Target, an ArsR/SmtB family metalloregulator from bacteria: MKLLIEQLLDMLKALSDKTRFRIFWILQKADAELCVCEIIDALDENQYNVSRHLKILKFSGLVKERKQGKFVYYSISRAGTKVYQALLDMVSSISDKQLPYDAYRLKQRLARRVNGRCVIGMH

Starting binder, a nanobody: EVQLQASGGGLVQAGGSLRLSCAASRSDLRYRRRGWYRQAPGKQRELVASISSYGFTVYPDSVKGRFAISRDNAENTVYLQMNSLKPEDTAVYYCNTGDYGGEQFWGQGTQVTVSS

The two are predicted to dock like this:
Amino acid sequence: MKLLIEQLLDMLKALSDKTRFRIFWILQKADAELCVCEIIDALDENQYNVSRHLKILKFSGLVKERKQGKFVYYSISRAGTKVYQALLDMVSSISDKQLPYDAYRLKQRLARRVNGRCVIGMH
Amino acid sequence: EVQLQASGGGLVQAGGSLRLSCAASRSDLRYRRRGWYRQAPGKQRELVASISSYGFTVYPDSVKGRFAISRDNAENTVYLQMNSLKPEDTAVYYCNTGDYGGEQFWGQGTQVTVSS
Repeated sequence: MKLLIEQLLDMLKALSDKTRFRIFWILQKADAELCVCEIIDALDENQYNVSRHLKILKFSGLVKERKQGKFVYYSISRAGTKVYQALLDMVSSISDKQLPYDAYRLKQRLARRVNGRCVIGMH
Repeated sequence: EVQLQASGGGLVQAGGSLRLSCAASRSDLRYRRRGWYRQAPGKQRELVASISSYGFTVYPDSVKGRFAISRDNAENTVYLQMNSLKPEDTAVYYCNTGDYGGEQFWGQGTQVTVSS
């Protein structure tokens, strides 16, 4: 069992990168699972770079991964601690105006879902 | 057992308005993305509107500016205000929760018919 301060520091280190912050931010805005393709498209980023950052976020405990068939999904982990909730509140304070292209591209991907699920791979 | 209760559908003339509502019985659903999808004959259920627990909304271009989704977390209910309705909006409308951990819940459909 890891001490609360160590858990916090791990999460803060993971969020101190702009790309990882953007990934966590769009996952919170989606308030749902996103497939990796949706994450790549929302950030308009390189697939290898996004995958590397997703691993770091997963190992920090900020996000969780679910594999199903050919799709890999990520979501915020919702750890239920006061520390985790405070981090969510901090990230949510960053408005769409601060990341307008990420917000726009995320909305475009979510609008394409069929039966509530991702059906379109990478563009 | 039904987790989501949709209501408010009906027949309306083109240019008219309808308001759909979707009440959820499980309290944890107030912390999940909620949405409306519609299915016309021969088509898949496609997104009409969705809203996160933090108020982040998504609309396809076909309804943007005409439809507005809102939520009341105290009532655990989401609403879809549909204005300037067109015959093309005729469909069965379904409310759902967002896909979270591979789990979605769907309400029963409510028919919206827009006559010309």

The target's site combined helical residues (Gln28 to Ala30, Leu106, Lys107, Leu110, Ala111), a loop from Asp31 to Glu33, and another from Arg113 to Arg117. The nanobody, numbered sequentially along its chain, met the helices and the first loop with CDR1 and CDR2, while its framework and CDR3 reached the second loop. All structures and binding effects here came from computer models, not measurements.

The first mutant combined Arg33 to Ile in CDR1 with Phe56 to Asp in CDR2, and was predicted to bind much worse. Arg33 had hydrogen-bonded to the target's backbone at Lys29 and Ala30, while Phe56 lay against its Lys29, Asp96, Ala103, Leu106 and Lys107. No reliable pose emerged, and either the lost hydrogen bonds or a charge replacing the ring could have been responsible.

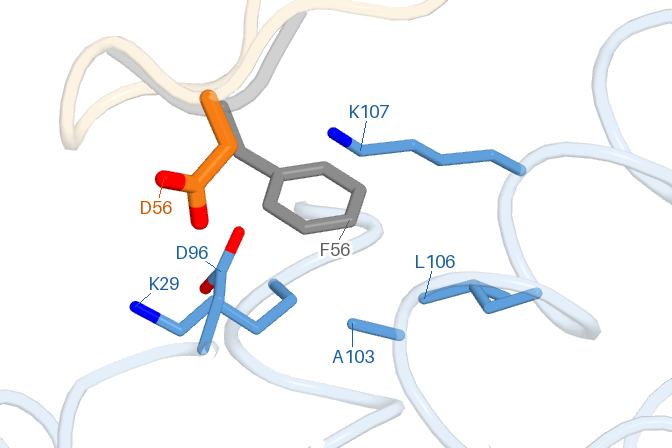
Phe56 to Asp on the earlier pose, with the old side chain gray, the new one orange, and target residues including Lys29, Leu106 and Lys107 blue. Only one of the repeated predictions is pictured each time, with dashes for its possible hydrogen bonds; some don't hold up in repeat predictions, and the text doesn't count them.

Pairing Ser53 to Asn with Phe56 to Thr, both in CDR2, sharply decreased predicted affinity. Ser53 had hydrogen-bonded to the target's Asp31, and threonine offers far less nonpolar surface than phenylalanine. With no dependable pose, the two effects could not be separated.

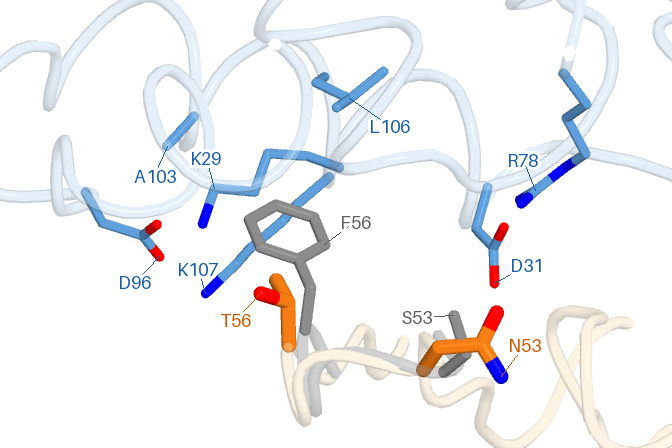
Ser53 to Asn and Phe56 to Thr on the earlier pose, near target Asp31, Lys29 and Leu106.

Tyr54 to Asn in CDR2, together with Tyr100 to Gly in CDR3, was predicted to be helpful. Tyr54 had rested on the target's Gln28, and Tyr100 on its Ala32, Ser75 and Arg78. Neither replacement made much contact, but the binder's Leu47 gained a backbone hydrogen bond to target Arg113. Shedding bulk may have let the nanobody settle differently. Both substitutions entered the baseline.

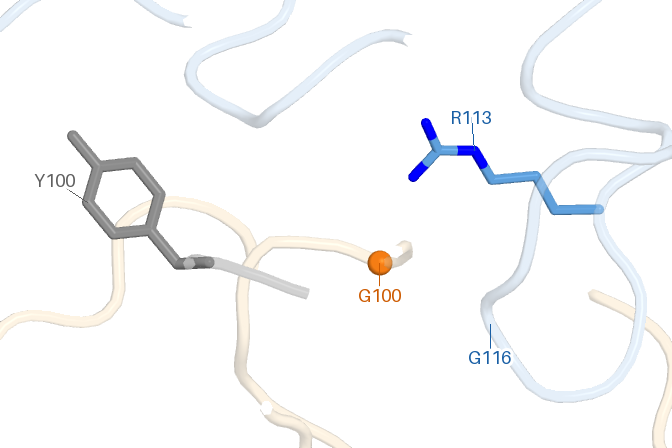
Tyr100 to Gly near target Arg113 and Gly116, with the old binder laid onto the new pose.

With Arg32 to Tyr in CDR1 and Gly101 to Phe in CDR3, predicted affinity fell steeply. Arg32 had only grazed the target's Asp31, whereas the backbone of Gly101 hydrogen-bonded to its Arg66. The mutant had no convincing pose, perhaps because a ring could not fit where glycine had been.

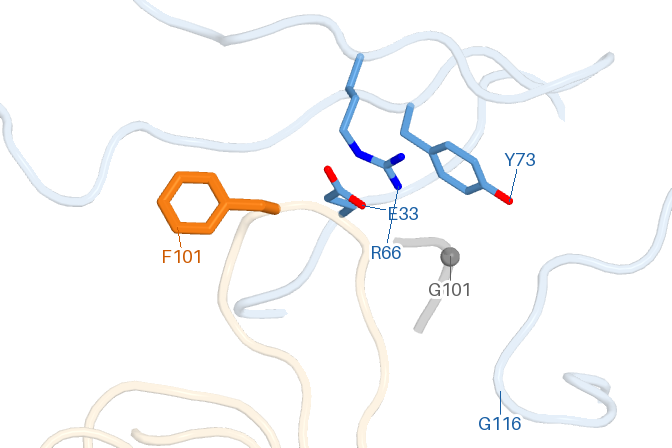
Gly101 to Phe on the earlier pose, among target Glu33, Arg66, Tyr73 and Gly116.

Arg32 to Gly, alone, was predicted to bind better and became the baseline. Both residues merely brushed the target's Asp31, so the contacts did not explain the gain.

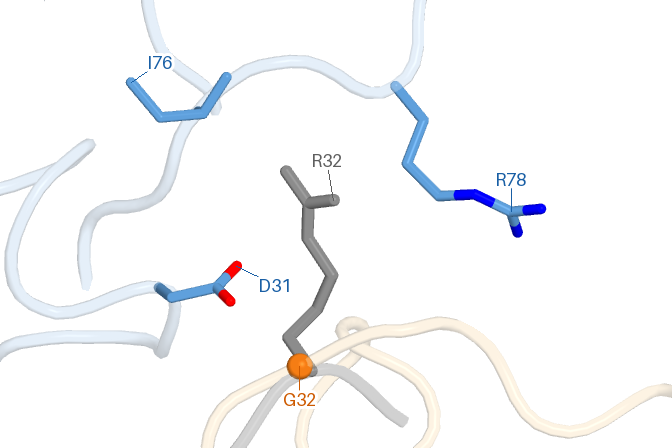
Arg32 to Gly beside target Asp31, Ile76 and Arg78.

Reverting Gly32 to Arg while changing Ser52 to Gly in CDR2 left predicted affinity about level. Position 52 lost most of its contact with the target's Asp31, while the binder's Asn54 gained hydrogen bonds to the backbone of target Gln28 and Lys29. A benefit from Gly52 may have offset the arginine's return. The baseline stood.

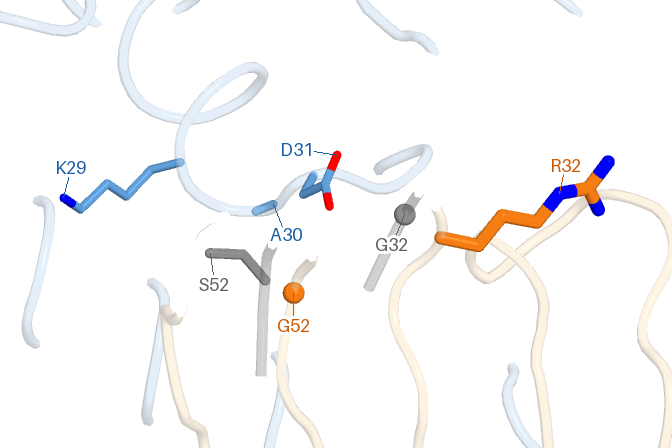
Gly32 to Arg and Ser52 to Gly near target Lys29, Ala30 and Asp31.

Val58 to Ser in CDR2 was predicted to be very harmful. Valine had nestled against the target's Lys107, Leu110 and Ala111, and the mutant found no reliable pose. A small polar side chain was probably a poor match for this largely nonpolar helix face.

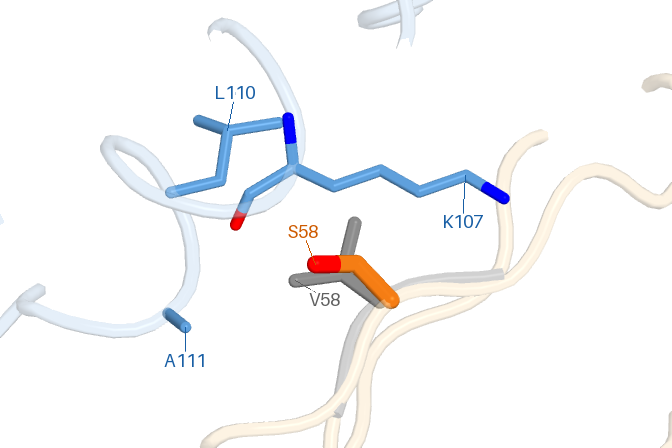
Val58 to Ser on the earlier pose, facing target Lys107, Leu110 and Ala111.

The Arg33 to Lys mutant was predicted to bind far worse. The hydrogen bonds from position 33 to the target's backbone at Lys29, Ala30 and Asp31 disappeared, and lysine lay against Ala32, near the like charge of target Arg113. New contacts from the binder's Tyr37 and Asn54 did not compensate. Positive charge alone seemed insufficient without arginine's broad hydrogen-bonding head.

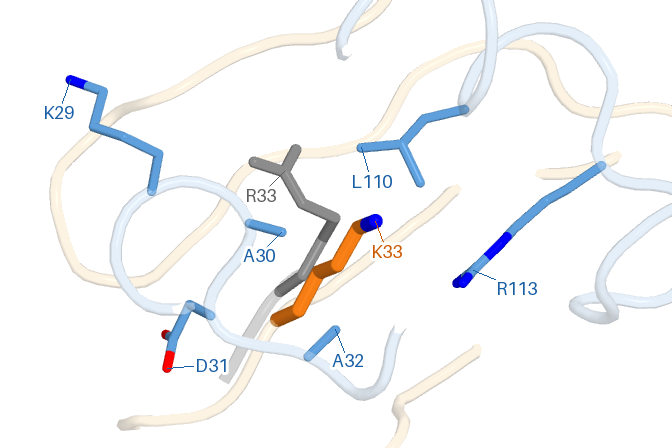
Arg33 to Lys with target Lys29 to Ala32, Leu110 and Arg113.

Phe56 to Tyr brought a large decrease in predicted affinity. Phenylalanine had fitted among the target's Lys29, Asp96, Leu106 and Lys107, and tyrosine gave no trustworthy pose. The pocket may have lacked room, or a partner, for the added hydroxyl.

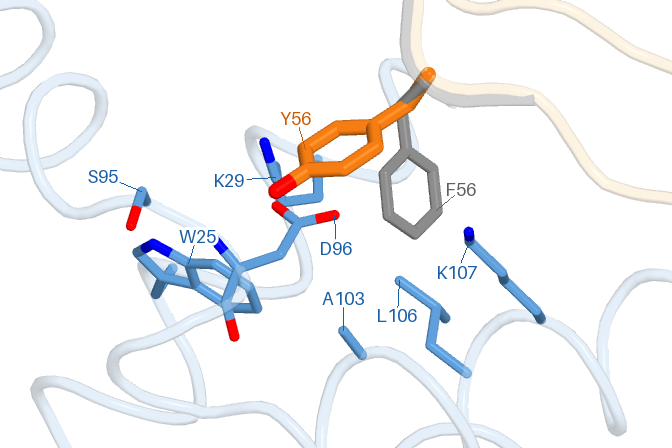
Phe56 to Tyr on the earlier pose, surrounded by target residues including Trp25, Lys29, Asp96 and Leu106.

When Ser52 to Gly was combined with Ser53 to Arg, predicted affinity increased. Arg53 kept the backbone hydrogen bond to the target's Asp31 and added a salt bridge to it, despite the target's positive Arg78 nearby. The binder's Asn54 again reached the backbone of target Gln28 and Lys29, although Arg33 lost its bond to Lys29. Charge pairing and a closer-fitting loop may both have contributed, and the pair joined the baseline.

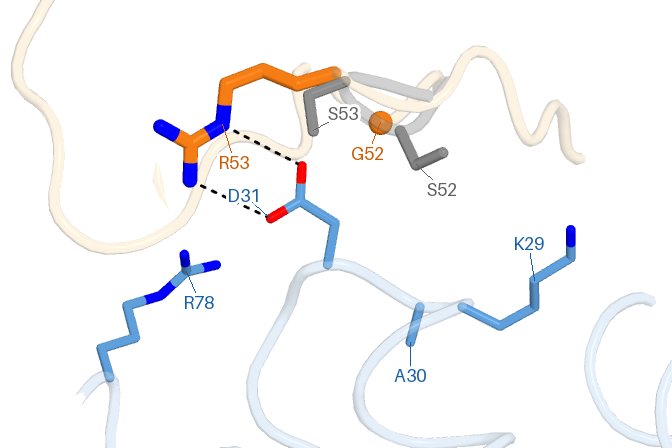
Ser52 to Gly and Ser53 to Arg with target Lys29, Ala30, Asp31 and Arg78.

Thr57 to Glu in CDR2 was predicted to be harmless, but no improvement, and was not kept. Like threonine, glutamate only skimmed the target's Lys107 and formed no salt bridge.

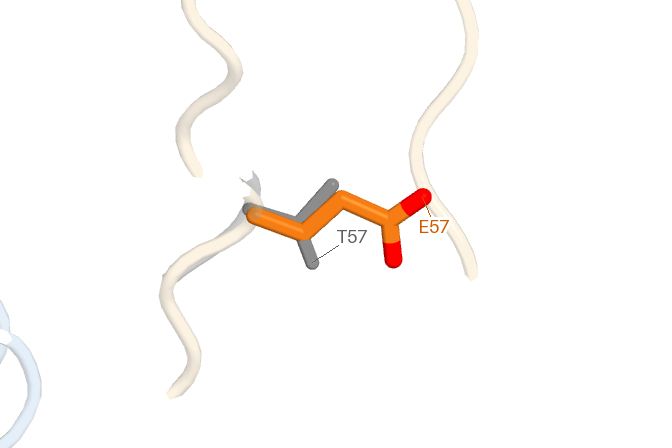
Thr57 to Glu, with no target residue close enough to draw.

Thr57 to Glu plus Asp99 to Ser in CDR3 also made little predicted difference, leaving the baseline in place. Asp99 had formed a salt bridge with the target's Arg117 in the starting design, but by now only brushed its Glu33, so there was apparently little to lose. Serine made no lasting contact.

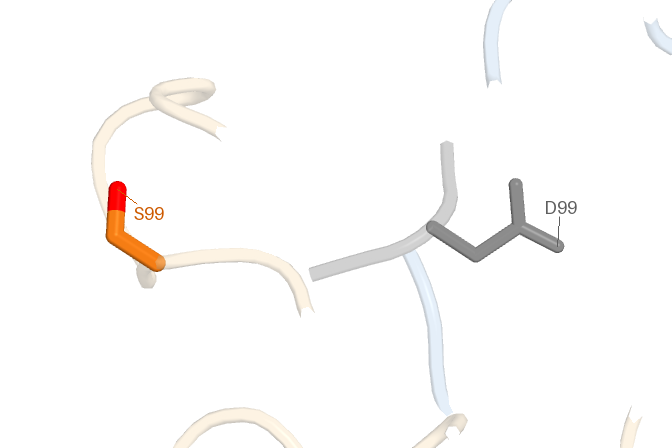
Asp99 to Ser, with the old binder laid onto the new pose and no target residue in range.

Gly100 to Ser was predicted to be neutral and was not adopted. Both residues made only glancing contact. The binder's Gly102 and Gln104 gained contacts with the target's Arg117, while its Arg45 lost a hydrogen bond to target Asn115, perhaps an even trade.

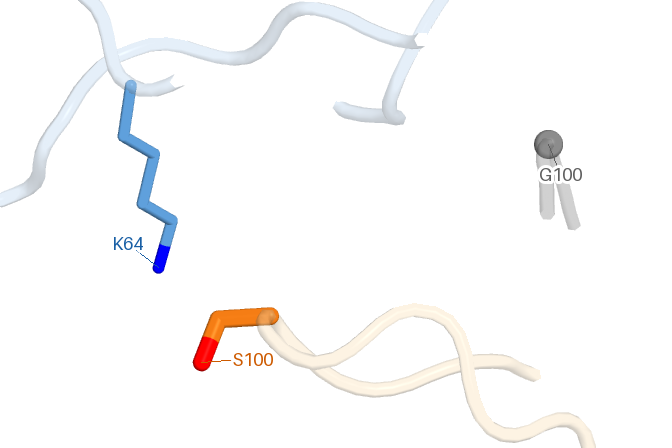
Gly100 to Ser near target Lys64, with the old binder laid onto the new pose.

A mutant carrying Gly52 to Ser and Phe56 to Leu was predicted to bind much worse. Leucine still touched the target's Lys29 and Lys107 but no longer reached Leu106. Ser52 leaned on target Asp31 again, and the binder's Asn54 lost its hydrogen bonds. An underfilled pocket and a displaced loop were both plausible causes.

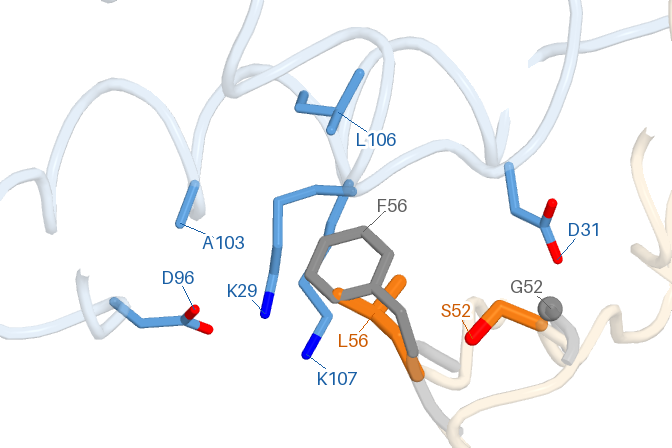
Gly52 to Ser and Phe56 to Leu with target residues including Lys29, Asp31, Leu106 and Lys107.

For Tyr31 to Ile in CDR1, predicted affinity hardly moved, and the baseline was unchanged. Tyrosine had lain against the target's Ala32 and Glu33 and hydrogen-bonded to Ser75, while isoleucine held no steady contact. Those interactions evidently looked more important than they were in the model.

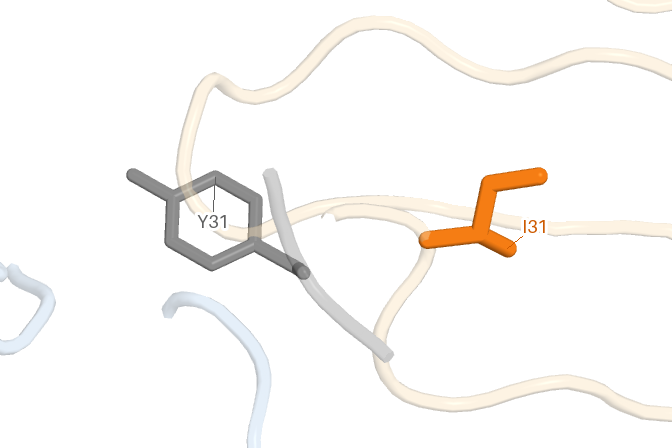
Tyr31 to Ile, with the old binder laid onto the new pose and no target residue near enough to show.

Arg34 to Met in CDR1 was predicted to be harmless, without displacing the baseline. Neither side chain consistently touched the target, which probably explained the tolerance.

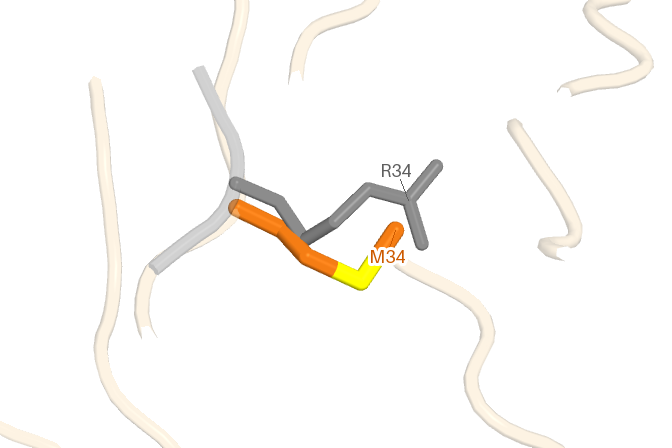
Arg34 to Met, with no target residue within drawing distance.

Together, Gly52 to Arg and Asp99 to Phe were predicted to be strongly harmful. The old residues had just grazed the target's Asp31 and Glu33, respectively, and the mutant had no credible pose. Either bulky replacement could have crowded that target loop.

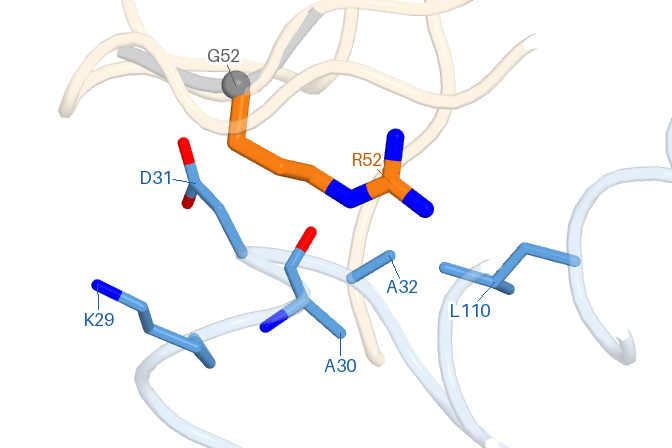
Gly52 to Arg on the earlier pose, near target Lys29 to Ala32 and Leu110.

Asp28 to Thr in CDR1 with Gly98 to Glu in CDR3 left predicted binding essentially unchanged, and neither was kept. Position 28 had no stable contact before or after. Glu98 formed a new salt bridge with the target's Arg113, but the cost of stripping water from the charges may have cancelled its benefit.

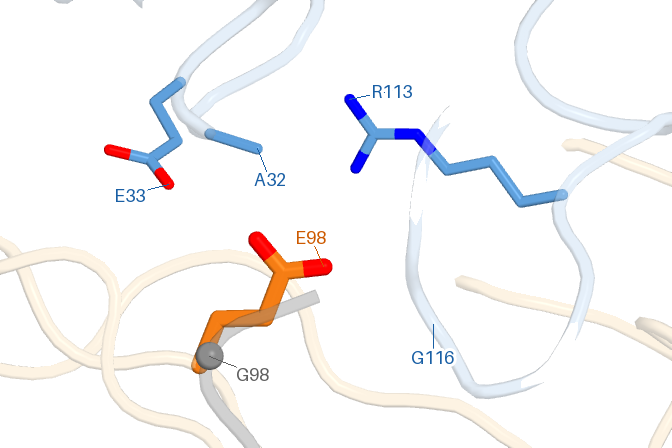
Gly98 to Glu with target Ala32, Glu33, Arg113 and Gly116.

The best design carried Arg32 to Gly, Ser52 to Gly, Ser53 to Arg, Tyr54 to Asn and Tyr100 to Gly. It was predicted to bind far better than the start, with a confidently modelled interface.

Final sequence: EVQLQASGGGLVQAGGSLRLSCAASRSDLRYGRRGWYRQAPGKQRELVASIGRNGFTVYPDSVKGRFAISRDNAENTVYLQMNSLKPEDTAVYYCNTGDGGGEQFWGQGTQVTVSS

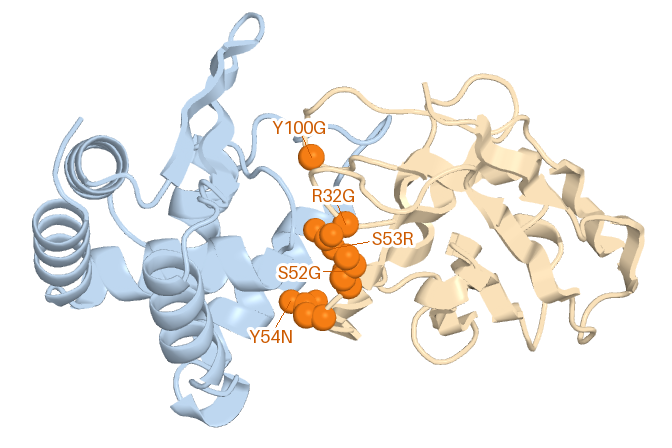
The final complex, with the target pale blue, the binder pale orange, and side chains that differ from the start as orange spheres.

For this target, the predictions favored three binder anchors: Arg33 to hydrogen-bond to the target's backbone around Ala30, Phe56 to fill the pocket between Lys29, Leu106 and Lys107, and Val58 to cover Leu110 and Ala111. Around them, they favored glycine at 32 and, with evidence only from paired substitutions, Gly52, Arg53 facing target Asp31, Asn54 bonding to the target's backbone, and a small residue at 100. The binder's Tyr37, Gln44, Arg45, Leu47 and Trp106 held the target's Arg113 to Gly116 stretch, but were never varied.

The predictions argued against even conservative swaps at binder positions 33 and 56, against a small polar residue at 58 and, less certainly, against bulk at 52, 99 or 101. The substitutions tried at 28, 31, 34, 57 and 98 were tolerated but brought no predicted gain, even when they added a salt bridge.